Scientist: The target is a bacterial mechanosensitive ion channel MscS domain-containing protein.

Target sequence: MDNRIENLSLKDLVELHDRIARRIWELEKGKLSEKLGEFQIGDRVNFQSEGKTVSGTVIRVNRKTLSVRSQEGYWYVAPWAVTKTS

Starting nanobody, numbered sequentially along the chain: QVQLQESGGGLVQAGESLRLSCAASGGTSSVPAMGWFRQAPGKEREFVASIILLFGNTYAMDFVKGRFTISRDNSKNTLYLQMNSLKPEDTAVYYCAARYLLLDLDDEEYYLYWGQGTQVTVSS

Modelled complex:
């Protein structure tokens, strides 16, 4: 592959962009999977919604999120947005 | 990692308007695109609209075209969904999401970062 961007056609530039973005997506997906692995069903967690702290229990670990049940209802929450509690 | 927080949901009557906000924080680099999804009770989550942040290009599904507008406030790092002429079938939890790939902007698989959702309820 020619390393000089100025020498690439529009088609080649679009292809290169897609390859780079897909690689980033793959790496970030791996980080997400690792983070989700820190949780298990039954964990107590809290997170923010509408400026308020919501507390609940993890009832499922999904591919991209945690399913959390609280008094306010049922939530899909990103693993980086929650804090485990005792 | 990029963290997203939705707000602005609530109970409204049909025909009224709401504006949803999504505050983005964290992450070591800007994500190139963001979007809104929604999930009604008993239904699969569905794509609503997206924006390519650098260029401002938007894409929205036909069922909301002309009623919903996606936009961004560059100074506040905040994504918006302006919802006008709301109908009972718009009742759902609305999710903000972010992604790297610019291909297939309606494909939920490529959205890695998600907010917790905000409830919109539209009464008859």
């Amino acid at each position: 592959m020619d390393n000089r961007i100025e020498n690439l056609s529009l088609k080649d530039l679009v292809e290169l962009h897609d390859r780079i973005a897909r690689r980033i997506w793959e790496l970030e997906k791996g980080k997400l999977s690792e983070k989700l692995g820190e949780f298990q069903i039954g964990d107590r967690v809290n997170f923010q919604s509408e400026g308020k702290t919501v507390s609940g229990t993890v009832i499922r670990v999904n591919r991209k999120t945690l399913s959390v049940r609280s008094q306010e209802g049922y939530w899909y929450v990103a693993p980086w947005a929650v804090t485990k509690t005792s | 990692q990029v963290q997203l927080q939705e707000s602005g949901g609530g109970l409204v009557q049909a025909g009224e308007s709401l504006r949803l906000s999504c505050a983005a924080s964290g992450g070591t680099s800007s994500v190139p695109a963001m979007g809104w999804f929604r999930q009604a009770p008993g239904k699969e989550r569905e794509f609503v609209a997206s924006i390519i942040l650098l260029f401002g290009n938007t894409y929205a599904m036909d069922f909301v075209k002309g009623r919903f507008t996606i936009s961004r406030d560059n100074s506040k790092n905040t994504l918006y969904l302006q919802m006008n002429s709301l109908k009972p079938e718009d009742t759902a939890v609305y999710y903000c999401a972010a992604r790297y790939l610019l291909l297939d902007l309606d494909d939920e698989e490529y959205y890695l970062y998600w907010g917790q959702g905000t409830q919109v309820t539209v009464s008859s």

All structures and binding effects here are predicted by computation, not measured in a laboratory.

In the first round, what does L102F+Y110E+Y111F do to the nanobody?

Colleague: It is expected to reduce affinity. In the starting CDR3 loop, L102 rests against target H17, Y110 lies on target W25, and Y111 makes a backbone hydrogen bond to target K64. The variant has no reliable placement, so its new contacts are unknown.

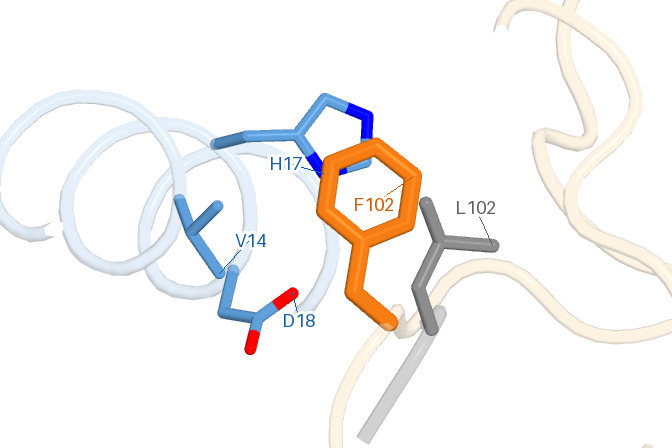
L102F beside target V14, H17 and D18, with the old side chain gray, the new one orange and target residues blue. Each close-up shows one of several predicted models, with close polar atoms joined by dashes; a bond that most other predictions lack is treated as absent in the text.

Scientist: Back on the starting design, what about S30I+L102R+Y113H?

Colleague: That is predicted to be neutral. R102 trades leucine's packing for a salt bridge to target D18, and I30 in CDR1 grazes target I24. But H113 only brushes target E28, whereas tyrosine hydrogen-bonds to it and packs against target W80. Gains and losses may cancel, and the starting sequence remains the working design.

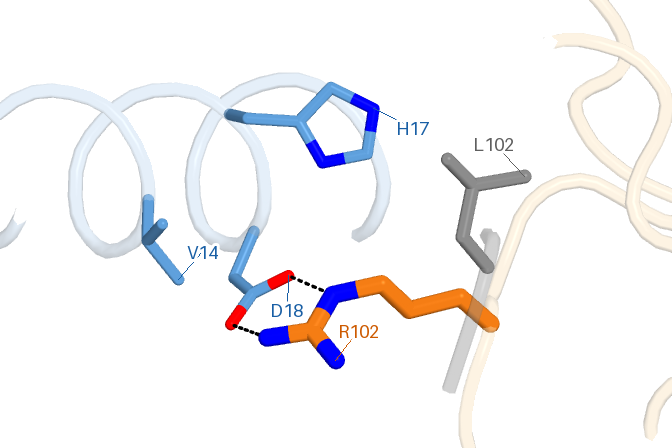
L102R near target V14, H17 and D18.

Scientist: And S30I+R99T+L101G?

Colleague: The variant is predicted to bind more weakly, and its position is uncertain. Binder S30 and R99 have no steady contacts to lose, but L101 nestles against A21, R22 and W25 on a target helix. Glycine would leave that surface uncovered, a plausible cause.

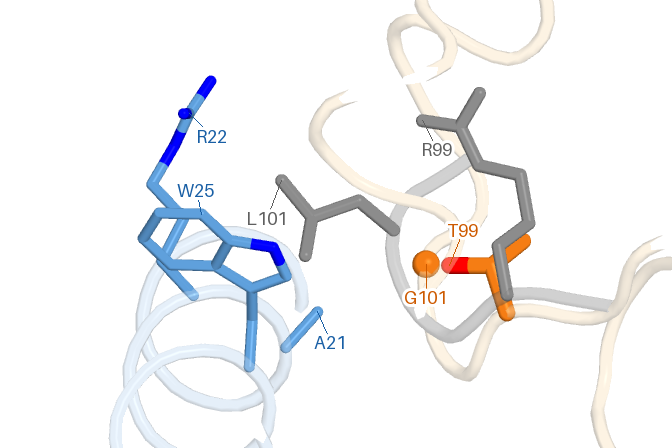
L101G and R99T with target A21, R22 and W25.

Scientist: How does Y100L+L102S+L112R fare?

Colleague: It is predicted to be deleterious. Binder Y100 covers target I24 and E28, L102 meets target H17, and L112 lies across target W25, E28 and K29. Smaller or charged replacements could disrupt this packing, though no dependable pose emerges to show it.

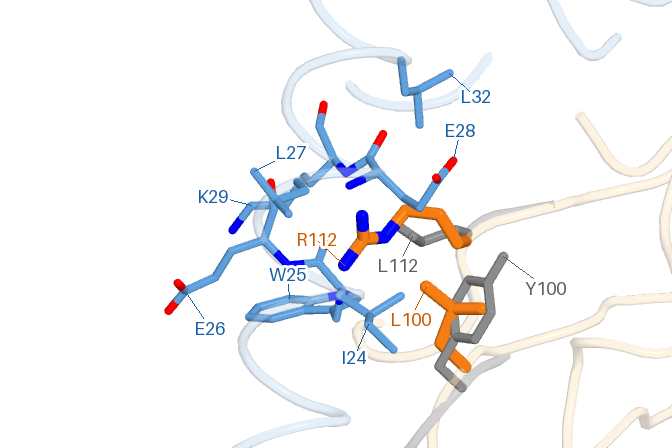
L112R and Y100L, overlaid on the earlier pose, near target I24, W25, E28 and K29.

Scientist: What happens with S30I+P32G+L102R?

Colleague: This is expected to enhance affinity and becomes the working design. I30 now packs against target I24. R102 keeps the packing on target H17, adds a hydrogen bond to it, and pairs its positive charge with target D18. Binder E109 also gains a salt bridge to target K29. G32 makes no steady contact. The neutral round also had S30I+L102R, so the difference lies in freeing CDR1 of its proline, keeping Y113, or both.

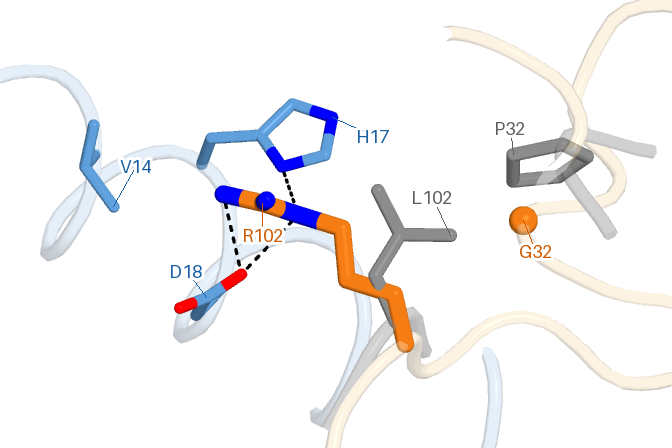
L102R and P32G, with target V14, H17 and D18.

Scientist: On that design, what does Y100F+E109Q+Y110N do?

Colleague: It is predicted to bind much more weakly, with no clear docking position. Glutamine removes the charge that E109 pairs with target K29 and R63. Binder Y100 loses its hydroxyl, and Y110 loses the ring lying on target W25. Any of these could contribute.

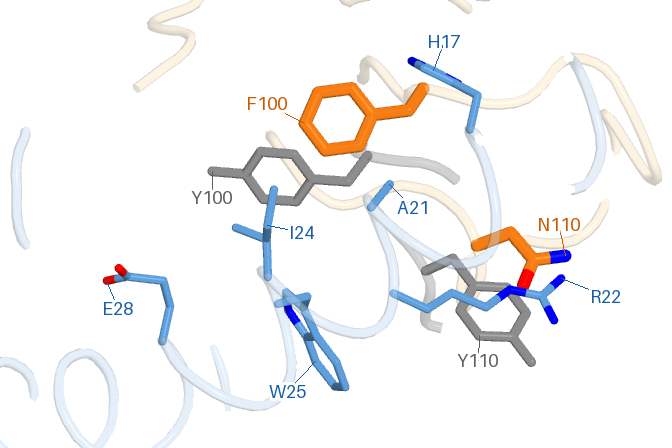
Y100F and Y110N near target R22, I24, W25 and E28.

Scientist: Next is E108S+E109D+L112Q.

Colleague: Expect a large reduction in predicted affinity. Binder E108 and E109 hydrogen-bond to target K64 through the backbone. Aspartate keeps the charge at 109 but may fall short of target K29 and R63, while glutamine puts a polar group where L112 packs against target W25, E28, K29 and L32. The new arrangement is unresolved.

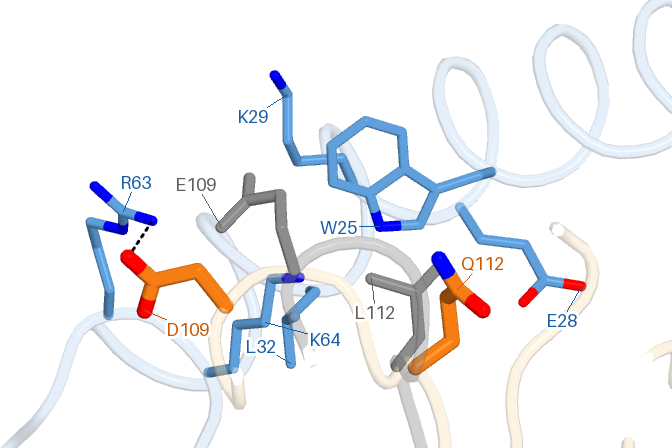
L112Q and E109D with target W25, K29, L32, R63 and K64.

Scientist: What about R102S+E108W?

Colleague: The pair is predicted to be strongly deleterious. Serine cannot reproduce R102's salt bridge to target D18 and probably gives up target H17 too. Tryptophan adds bulk at the backbone bond to target K64. Without a trustworthy pose, I cannot separate the effects.

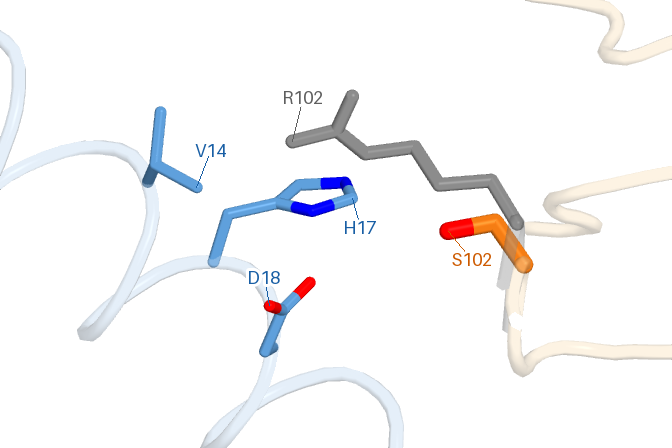
R102S beside target V14, H17 and D18.

Scientist: And E109D+L112Q+Y113W?

Colleague: Much weaker binding is predicted, with no settled placement. Tryptophan lacks the hydroxyl Y113 can offer target E28. E109D+L112Q now appears in two poor variants, which suggests that the shorter acid, the polar replacement for leucine, or both fit badly.

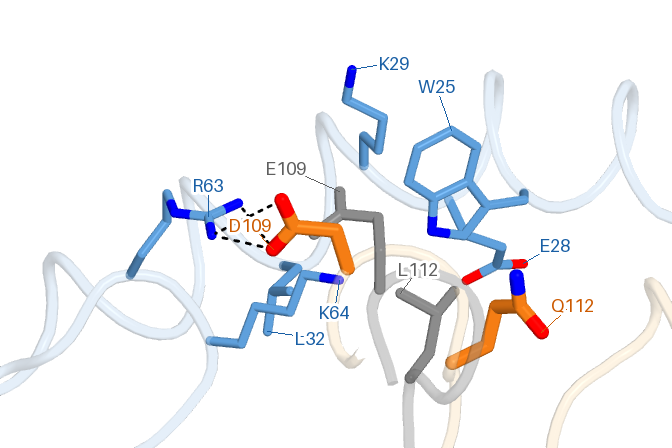
E109D and L112Q near target W25, K29, L32, R63 and K64.

Scientist: How does L103A+Y111L turn out?

Colleague: It is expected to reduce affinity sharply. Binder L103 only skims target D18, and Y111 holds target K64 through a backbone bond that leucine could also make. These contacts don't explain the loss, and the variant cannot be placed reliably.

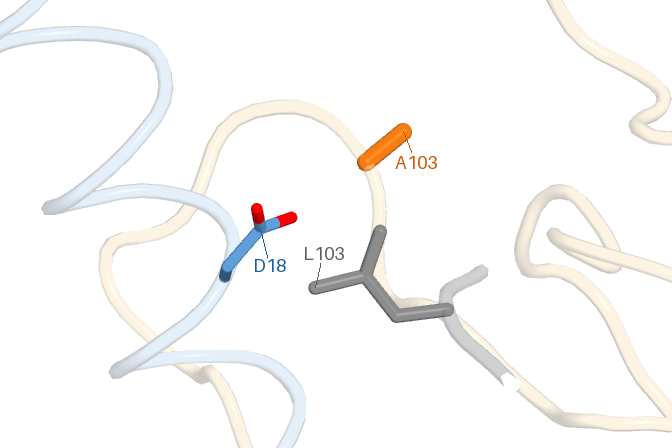
L103A, overlaid on the earlier pose, beside target D18.

Scientist: What does I30Y+Y100W+E109G do?

Colleague: It is predicted to bind far more weakly. Binder I30 and Y100 both pack against target I24, so enlarging both may crowd that spot. Glycine also erases E109's salt bridges to target K29 and R63. No convincing pose confirms either explanation.

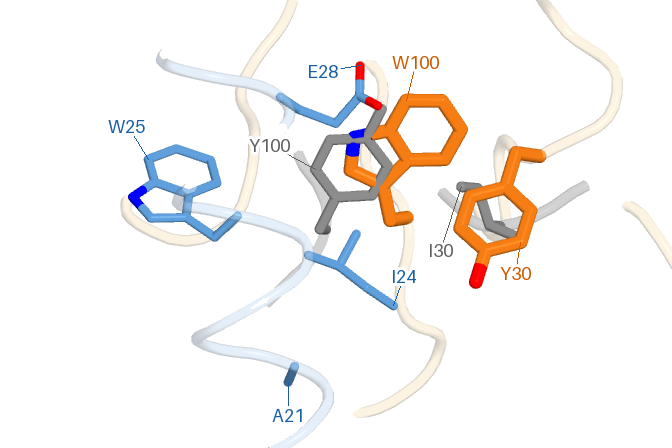
Y100W and I30Y with target A21, I24, W25 and E28.

Scientist: And E108F+Y113H?

Colleague: This pair is predicted to be beneficial and joins the working design. F108 keeps the backbone bond to target K64, so that bond needs no acidic side chain. H113 merely grazes target E28, giving up tyrosine's hydrogen bond and its packing on target W80. The contacts don't account for the gain, and neither substitution can be credited alone.

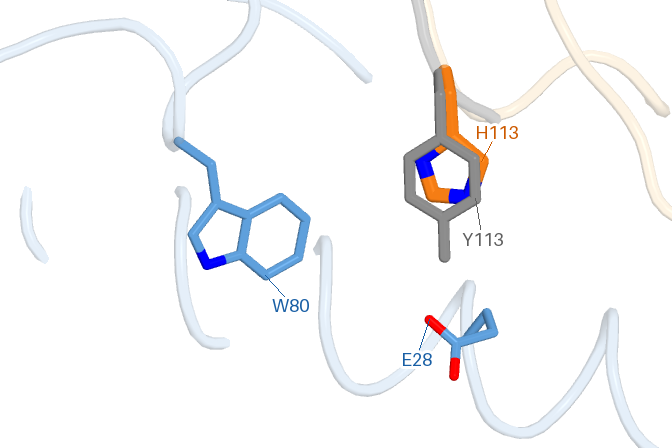
Y113H near target E28 and W80.

Scientist: From there, what about F108W+E109R+Y111D?

Colleague: It is expected to reduce affinity greatly, and the pose is unclear. All three binder positions make backbone bonds to target K64. Arginine also replaces E109's attraction to target R63 with like charges, so repulsion is a reasonable suspect.

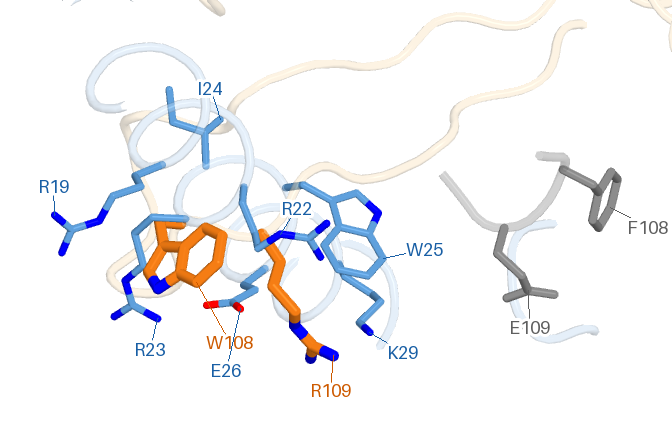
F108W and E109R, overlaid on the earlier pose, near target R22, W25, E26 and K29.

Scientist: The next round is I30R+Y100F.

Colleague: That is predicted to be highly deleterious, with no credible placement. Arginine brings a charge where I30 lightly touches the nonpolar target I24. Phenylalanine keeps the ring that Y100 sets against target I24, W25 and E28, but drops the hydroxyl. Either change might be responsible.

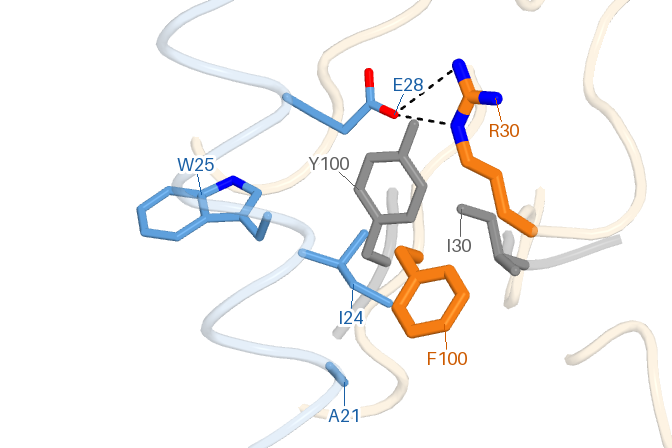
Y100F and I30R with target A21, I24, W25 and E28.

Scientist: How about L101G+Y110E?

Colleague: This variant is predicted to bind much more weakly. Y110 hydrogen-bonds to target R22 and packs on target W25, whereas E110 forms a salt bridge to R22 and a backbone bond to W25. Binder E109 gains a salt bridge to target K64. But G101 hardly reaches target A21 and loses leucine's packing on R22 and W25. The new charge pairs apparently cannot make up for the lost packing.

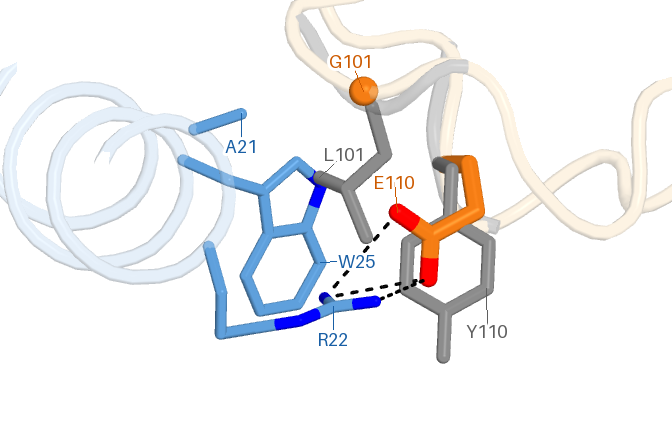
Y110E and L101G beside target A21, R22 and W25.

Scientist: And L54I+Y110E+H113Y?

Colleague: A large drop in affinity is expected, with no firm pose. Binder L54 in CDR2 has no steady target contact, and H113Y restores the starting residue near target E28. Y110E now features in three losing variants, so an acid may suit the surface by target W25 poorly, although it never appears alone.

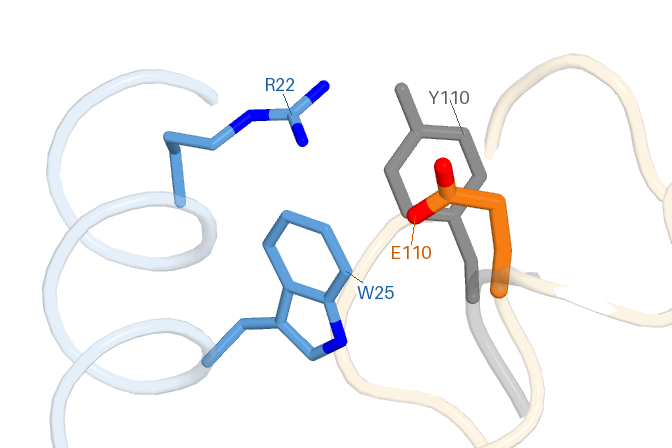
Y110E near target R22 and W25.

Scientist: What does Y100I+Y110L+Y111F do?

Colleague: It is predicted to be strongly deleterious. Binder Y100 and Y110 lose their rings against target W25, and Y110 loses its hydrogen bond to target R22. Phenylalanine at 111 could still make the backbone bond to target K64, but the placement is too uncertain to tell.

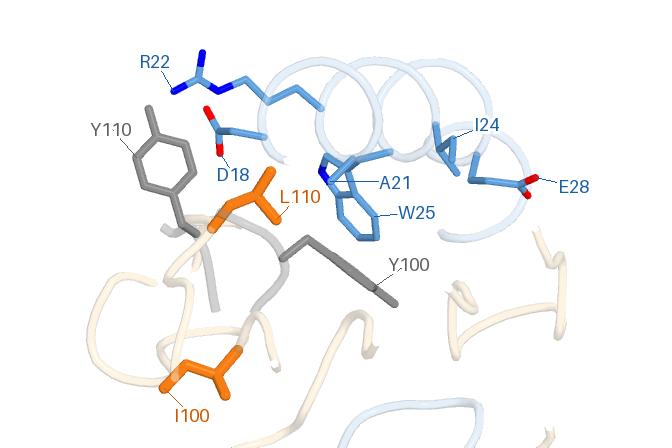
Y110L and Y100I with target R22, I24, W25 and E28.

Scientist: And Y100D+L101F?

Colleague: Far weaker binding is predicted, again without a reliable pose. Aspartate removes Y100's broad ring and brings a negative charge toward target E28. Phenylalanine may be too bulky for L101's place among target A21, R22 and W25.

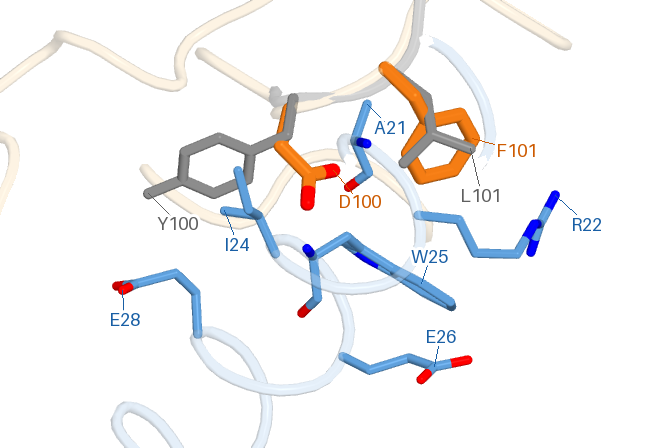
L101F and Y100D, overlaid on the earlier pose, near target A21, R22, W25 and E28.

Scientist: What about N57S+R99T+Y110I?

Colleague: This is expected to enhance affinity, and all three substitutions are kept. I110 exchanges tyrosine's contacts for a backbone hydrogen bond to target W25. T99 newly brushes W25, while S57 in CDR2 makes no steady contact. Binder Y100 gains a hydrogen bond to target E28, and E109 a salt bridge to target K64. Smaller side chains may let the loop settle better, with L101 still in place, but no single substitution is isolated.

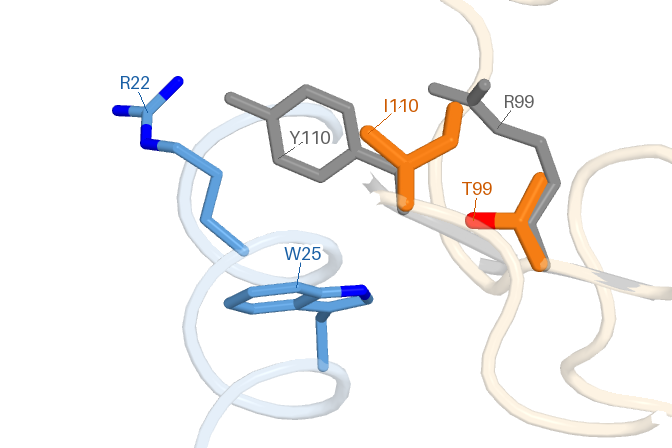
Y110I and R99T beside target R22 and W25.

Scientist: Which design is best overall?

Colleague: That last one, carrying S30I+P32G+N57S+R99T+L102R+E108F+Y110I+Y113H. It is predicted to bind much more tightly than the start, with moderate confidence in the modelled interface.

Final sequence: QVQLQESGGGLVQAGESLRLSCAASGGTSIVGAMGWFRQAPGKEREFVASIILLFGSTYAMDFVKGRFTISRDNSKNTLYLQMNSLKPEDTAVYYCAATYLRLDLDDFEIYLHWGQGTQVTVSS

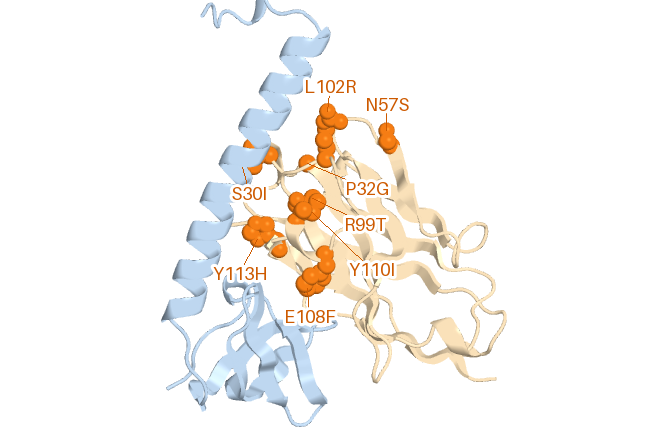
The whole final complex, with the target pale blue, the binder pale orange and the changed side chains as orange spheres.

Scientist: So what does this target want from a binder?

Colleague: The predictions favor a CDR3 that covers the target helix around W25. At binder position 100, that means tyrosine, whose ring packs against target I24, W25 and E28 while its hydroxyl can bond to E28. Leucine suits 101, against target A21, R22 and W25, and also 112, against W25, E28, K29 and L32.

Beside that packing, they favor arginine at binder 102 for target D18, and glutamate at 109 for target R63 and K64. Binder 108, 109 and 111 hold K64 through backbone bonds, with phenylalanine accepted at 108 and tyrosine retained at 111. Isoleucine can replace the ring at 110.

The unchanged framework contributes too. Binder Q1 meets target W80, Q5 meets Q48, Y95 meets Y76, and W114 meets T65. Binder Q116 lies against target F47, S49 and W75, while G8 and T118 hydrogen-bond to target E50.

The predictions disfavor replacing binder Y100 or Y111, shrinking or enlarging L101, making L112 polar, shortening E109 or losing its negative charge, and putting serine at 102, tryptophan at 108 or glutamate at 110. Since substitutions always come in groups, these are patterns across variants, not established individual effects.